Designing a small binder for a bacterial sigma factor

The target is a sigma24 homolog from Eubacteriales, a specialized sigma subunit of DNA-directed RNA polymerase, and the sequence used may be just one domain of it.

Target sequence: MVDSDEEKDLVEKLYNTYKNTLYNICFAIVRNRTDAEDAVHDTFIRIIDNLCKIKDVDSPQTKAFCIVIARNVAVDILRKSKKSVFVTEEELDFYESDIKNEETALSNIGVERLKQALRRLPKEYYDVLMLNVKFGCSLSEMSGILGISYQAVRYKLRKARSILLKETEVKNEQH

Starting binder, a minibinder of 74 residues: DDDDDEDDDDEFDEEIEELQRRAAKVGSSPKIRKLLFLARILIKPAKSGSKRARKLFRLLKSQLKKQIAKEAAQ

The site is mostly helical. It includes the target's Val111, Leu114, Leu118, Leu129, Val133, Leu164 and Leu165, along with charged residues such as Lys115, Arg161 and Glu169. The binder meets it with its second and third helices. All structures and changes in binding described here come from computation, with nothing measured.

Each mutant is made from the best binder so far, called the reference, and compared with it. The starting binder is the first reference.

Problem: Are K44Y and L59Y likely to hurt the interaction with the target?

Solution: Yes, they are predicted to hurt it. Tyr44 lies against the target's Arg161 as lysine did, and Tyr59 keeps leucine's contact with the target's Val111 while adding Asn108. But the binder shifts. Despite some new contacts, its Phe37 leaves the target's Leu118 and Leu129, and its Ile41 loses a backbone hydrogen bond to Arg161. The rings may gain surface contact at the expense of a better hydrophobic fit.

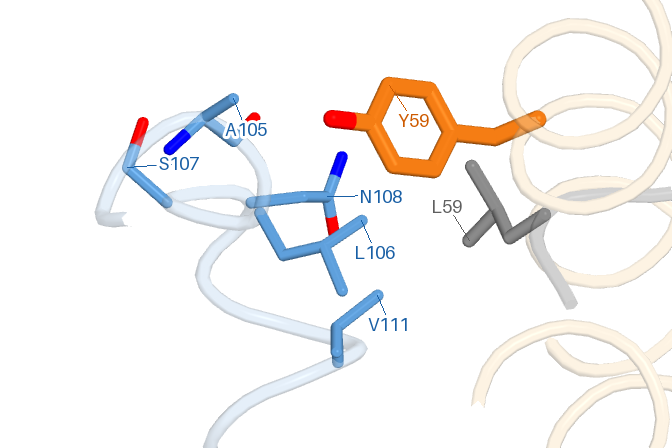
L59Y near the target's Ser107, Asn108 and Val111, with the old side chain gray, the new one orange and target residues blue. Only one of the repeated predictions is pictured each time, with dashes for its possible hydrogen bonds; the text counts only contacts that most of the models share.

Problem: Is the binder worse than the reference after D4T and R52I?

Solution: Yes, its predicted binding is far worse. Position 4, in a loop, has no lasting target contact either way. On the third helix, Arg52 formed a salt bridge with the target's Glu169, which isoleucine can touch but cannot pair with. The binder also shifts, taking its Leu42 off the target's Leu165. Losing the polar interaction is the likelier cause.

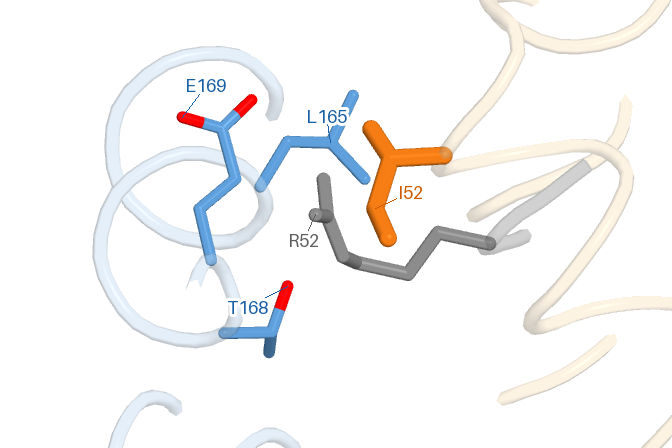
R52I beside the target's Leu165, Thr168 and Glu169.

Problem: Should I expect L59Y and Q63T to boost binding?

Solution: No, expect a decline. Tyr59 spreads over the target's Ser107, Asn108 and Val111, but the shorter Thr63 gives up glutamine's hydrogen bond to Asn108 and its contact with Val111. The binder moves, and its Ile41 gains the target's Leu118 while its Leu42 loses Leu165. Both Tyr59 mutants shift and fare worse, which casts suspicion on the ring without isolating it.

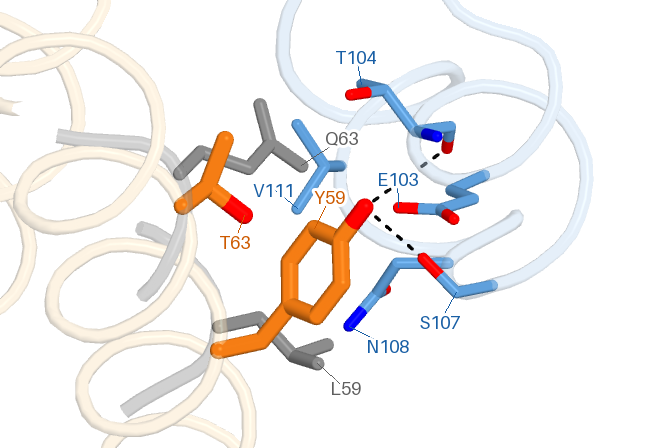
L59Y and Q63T near the target's Ser107, Asn108 and Val111.

Problem: Could you tell me whether D2N and L56F are likely to hurt the interaction?

Solution: Yes, they likely hurt it. Asn2 lacks the backbone hydrogen bond that Asp2 made to the target's Tyr150. On the third helix, Phe56 keeps leucine's contacts with the target's Gly110 and Thr168 but trades Val111 for Leu114. The binder's Leu59 also leaves Val111, and its Gln63 loses the hydrogen bond to Asn108. The larger ring may be unsettling its neighbors.

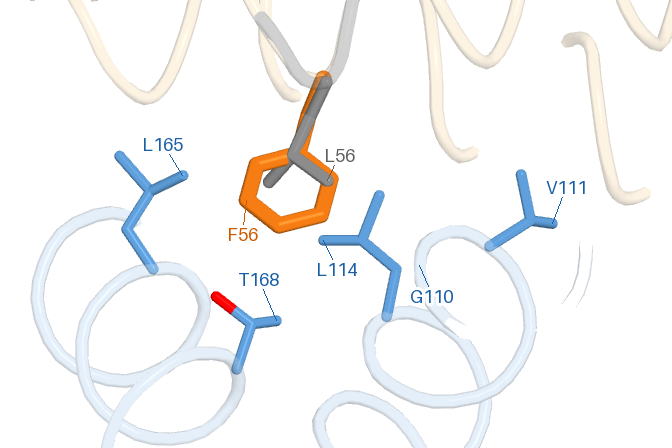
L56F among the target's Gly110, Val111, Leu114 and Thr168.

Problem: Does the binder do worse than the reference after R52Y, L60W and K66Y?

Solution: Yes, it is predicted to bind far worse. Arg52 paired with the target's Glu169, Leu60 rested on Val111, and Lys66 only grazed Thr104. The mutant cannot be placed reliably, so its contacts are unknown. Three large rings on one helix might crowd the interface, and the salt bridge is no longer possible.

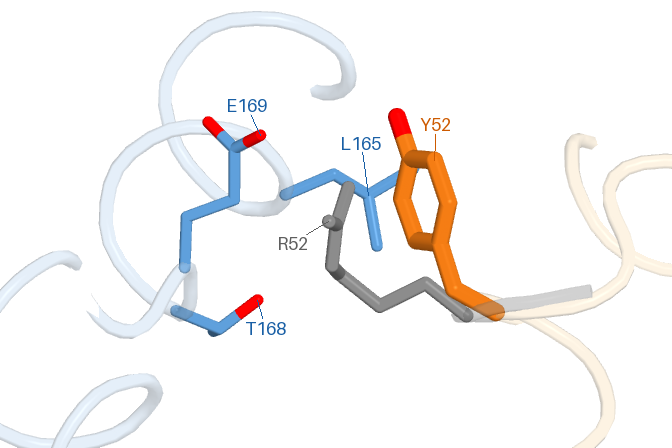
Overlay of R52Y with the target's Leu165, Thr168 and Glu169.

Problem: Should I expect a boost from D2S, L35F and A53L?

Solution: No, expect a steep decline. In the reference, Asp2 makes a backbone hydrogen bond to the target's Tyr150, Leu35 just brushes Lys115, and Ala53 sits against Leu165. No dependable binding arrangement emerges for the mutant. Where an alanine already reaches the target, leucine may not fit, although the other mutations could contribute.

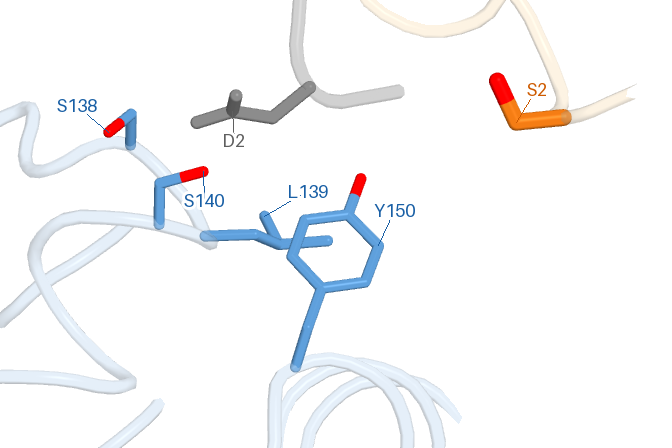
Overlay of D2S with the target's Ser138, Ser140 and Tyr150.

Problem: Are D4E and L56V likely to harm the interaction?

Solution: Yes, the prediction is that they do. Position 4 again stays clear of the target. Val56 still touches the target's Gly110 and Thr168 but loses Val111, as does the binder's Leu59. Mutants with a larger and a smaller residue at 56 have both declined, suggesting that leucine has about the right size and shape.

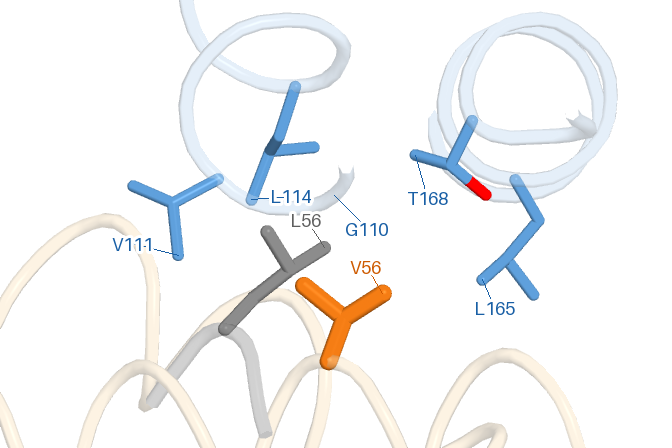
L56V among the target's Gly110, Val111 and Thr168.

Problem: Is this a worse binder than the reference after D9N and K31E?

Solution: No, it is predicted to bind better. Loop position 9 has no regular partner before or after. On the second helix, Lys31 only skimmed the target's Ser97 and Asp98. The binder now shifts, and Glu31 forms a salt bridge with the target's Lys115. Offering an acid to this positive residue plausibly explains the gain, though D9N is not tested separately. Both mutations enter the reference.

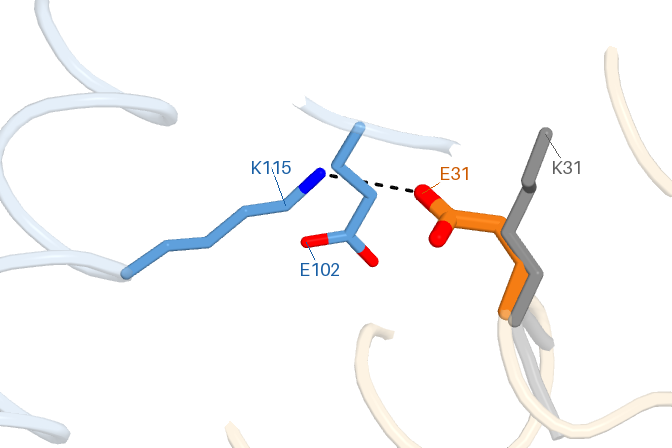
Overlay of K31E with the target's Glu102 and Lys115.

Problem: Should I expect F37Y and P45Q to strengthen binding?

Solution: No, expect a large decline. Phe37 was nestled among the target's Leu118, Leu129, Met130, Val133 and Lys134, and Pro45 lay against Arg161 and Leu165. In the mutant, Tyr37 ends up on a different surface, at the target's Tyr15 and Lys19, while Gln45 has no lasting contact. The binder's Glu31, Leu38 and Ile41 lose partners too. Burying a hydroxyl among oily side chains is costly, which may help explain the displacement.

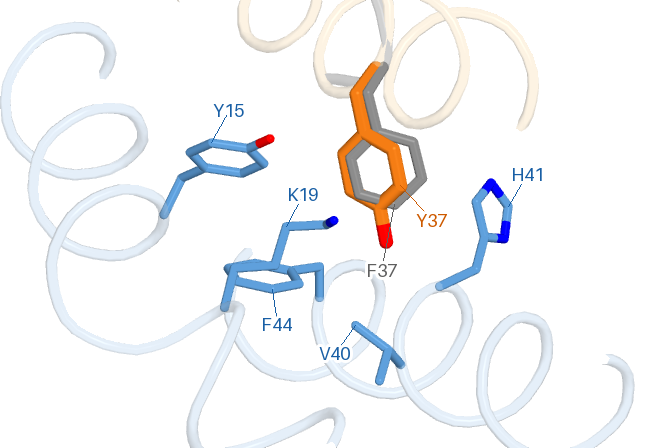
Overlay of F37Y with the target's Tyr15, Lys19 and Phe44.

Problem: Would R52S and A53R be likely to hurt the interaction?

Solution: Yes, they likely hurt it badly. In the current reference, Arg52 touches the target's Leu165 and Glu169 and hydrogen bonds to the backbone of Thr168, while Ala53 also touches Leu165. The mutant has no trustworthy placement. Serine may be too short to replace arginine, and Arg53 brings bulk and charge against a hydrophobic residue.

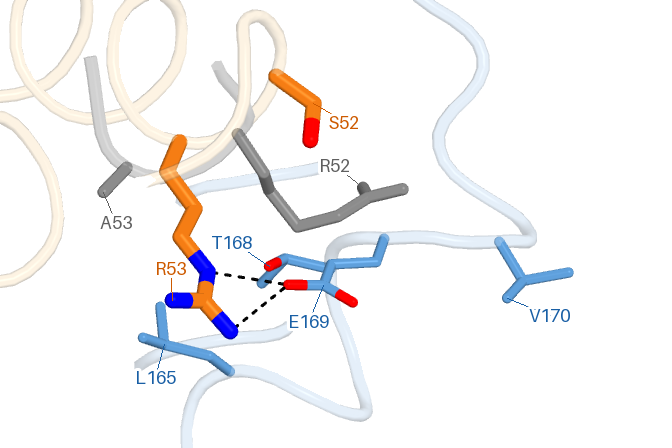
R52S and A53R near the target's Leu165, Thr168 and Glu169.

Problem: Is the binder worse than the reference after E31P and I41Q?

Solution: Yes, it is predicted to be far worse, and where it would sit is uncertain. Proline cannot make Glu31's salt bridge with the target's Lys115. Ile41 fitted against the target's Leu129, Val133 and Leu164, with a backbone hydrogen bond to Arg161, and glutamine offers that hydrophobic cluster a polar amide. Either change could account for the loss.

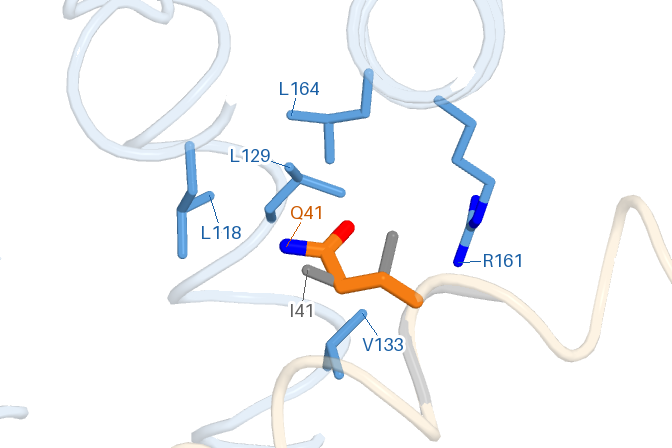
Overlay of I41Q with the target's Leu129, Val133, Arg161 and Leu164.

Problem: Should I expect L38K, L42F and P45Y to boost binding?

Solution: No, expect a sharp drop. All three lie on the second helix, where Leu38 met the target's Leu114 and Leu118, Leu42 met Leu165, and Pro45 met Arg161 and Leu165. The mutant settles into no reliable position. A charge among leucines and two bulkier rings are each plausible causes, and this mutant cannot separate them.

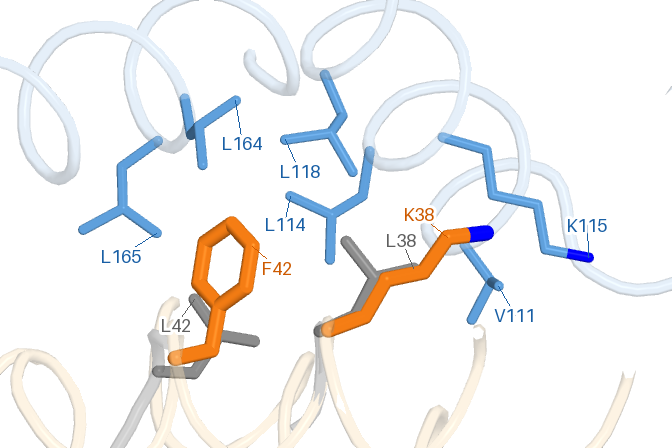
Overlay of L38K and L42F with the target's Leu114, Leu118 and Leu165.

Problem: Could you tell me whether K44P and R52H are likely to hurt the interaction?

Solution: No, they should actually help. Pro44 keeps the contact with the target's Arg161 and removes a positive charge beside it. His52 touches the target's Leu165, Thr168 and Glu169. Where arginine hydrogen bonded to the Thr168 backbone, histidine bonds to the backbones of both Leu165 and Thr168 and makes a further bond to Thr168. The binder's Gln63 gains the target's Ser107, while its Leu56 loses Thr168. Well-placed hydrogen bonds may matter more at 52 than a full charge, though Pro44 could share the credit. This mutant becomes the reference.

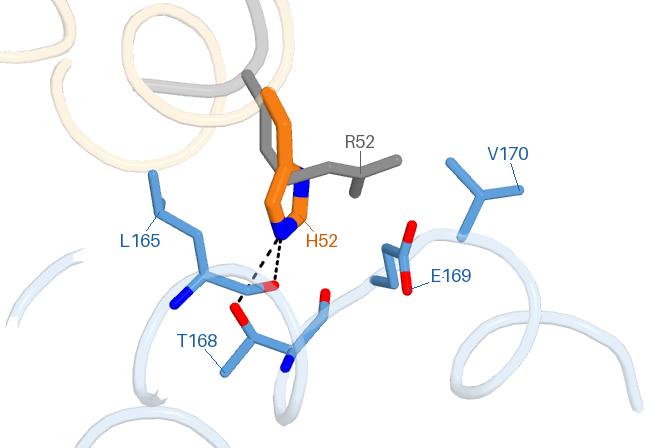
R52H beside the target's Leu165, Thr168 and Glu169.

Problem: Is the binder worse than the reference after E6P, K34L and S48R?

Solution: No, its predicted binding is better. Positions 6 and 48 make no sustained target contact in either form. Lys34 made none either, but Leu34 rests against the target's Lys115, although the binder's Ala53 loses Leu165. Leucine can cover the hydrocarbon stem of a lysine without repelling its charged tip, a plausible but unproven source of the gain. All three mutations are carried forward.

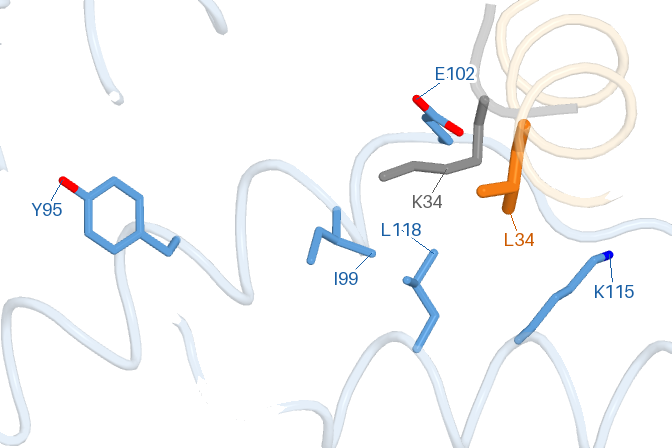
K34L near the target's Glu102, Lys115 and Leu118.

Problem: Should I expect E18A, I32L and L59Q to boost binding?

Solution: No, expect essentially no change. Positions 18 and 32, on the first and second helices, do not engage the target before or after. Leu59 by now lies against the target's Asn108, whereas Gln59 only grazes Gly110 and Val111. That leucine contact seems to contribute little. The reference stands.

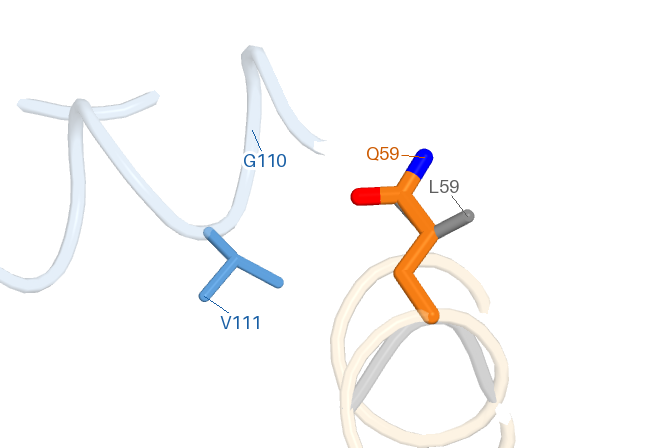
Overlay of L59Q with the target's Gly110 and Val111.

Problem: Are S50D, L59Q and K61L likely to hurt the interaction?

Solution: No, the interaction probably stays about the same. Loop position 50 just brushes the target's Leu165 as serine or aspartate, and position 61 has no consistent contact. Gln59 again exchanges the target's Asn108 for faint contact with Gly110 and Val111. The binder's Ala53 regains Leu165 without evident benefit, and the mutations are not kept.

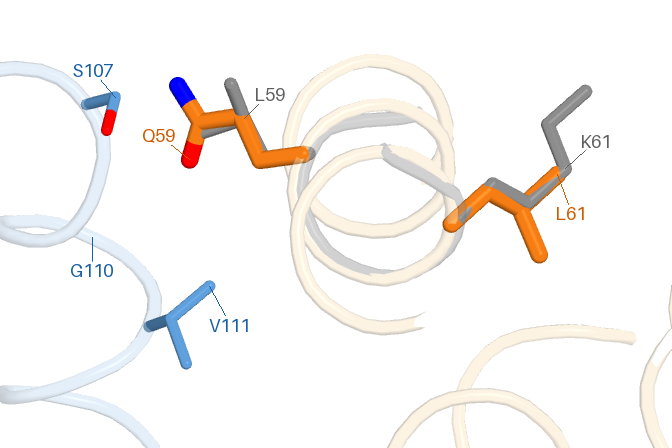
Overlay of L59Q and K61L with the target's Ser107, Gly110 and Val111.

Problem: Is this a worse binder than the reference after A46V and L59Q?

Solution: No, it is predicted to bind about the same. Neither alanine nor valine at 46, on the second helix, holds a contact with the target. Gln59 once more leaves the target's Asn108 and skims Gly110 and Val111. With different companion mutations giving the same result, glutamine appears tolerated here. The reference is unchanged.

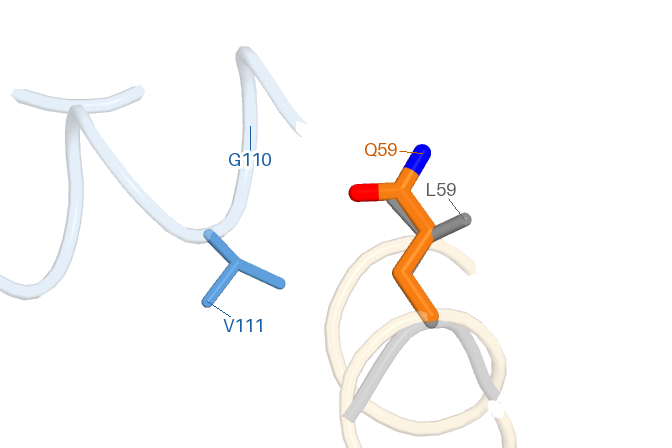
Overlay of L59Q beside the target's Gly110 and Val111.

The best design overall carries E6P, D9N, K31E, K34L, K44P, S48R and R52H. It is predicted to bind far better than the starting binder, and its interface is modelled with confidence.

Final sequence: DDDDDPDDNDEFDEEIEELQRRAAKVGSSPEIRLLLFLARILIPPAKRGSKHARKLFRLLKSQLKKQIAKEAAQ

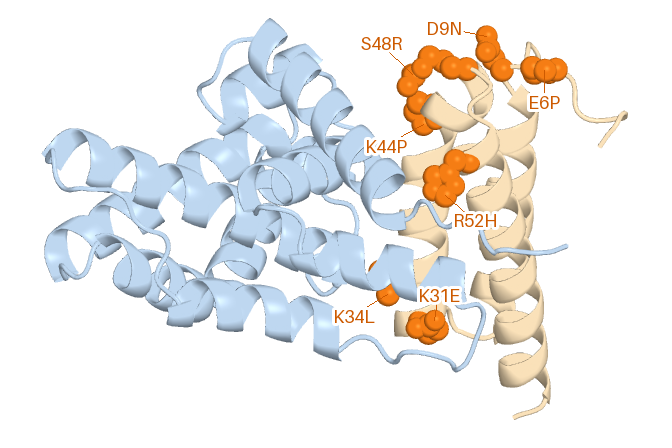
The final complex, with the target pale blue, the binder pale orange and side chains that differ from the start as orange spheres.

For this target, the predictions favor a hydrophobic face on the binder's second helix. Phe37, Leu38 and Ile41 cover the target's Leu114, Leu118, Leu129, Met130, Val133 and Leu164, and the compact, uncharged Pro44 and Pro45 meet Arg161. Near the target's Lys115, they favor an acid at binder position 31 and leucine at 34. On the third helix, they favor a side chain at 52 that can hydrogen bond to the target's Leu165 and Thr168, as histidine does. They also favor keeping alanine at 53, leucine at 56 and 60, and a glutamine at 63 that reaches the target's Ser107 and Val111. Position 59 accepts leucine or glutamine.

The predictions argue against polar or charged groups at 37, 38 and 41, larger side chains at 42, 45 and 53, and aromatic rings at 56, 59 and 60. Because every mutant combines mutations, these preferences are inferences about individual positions.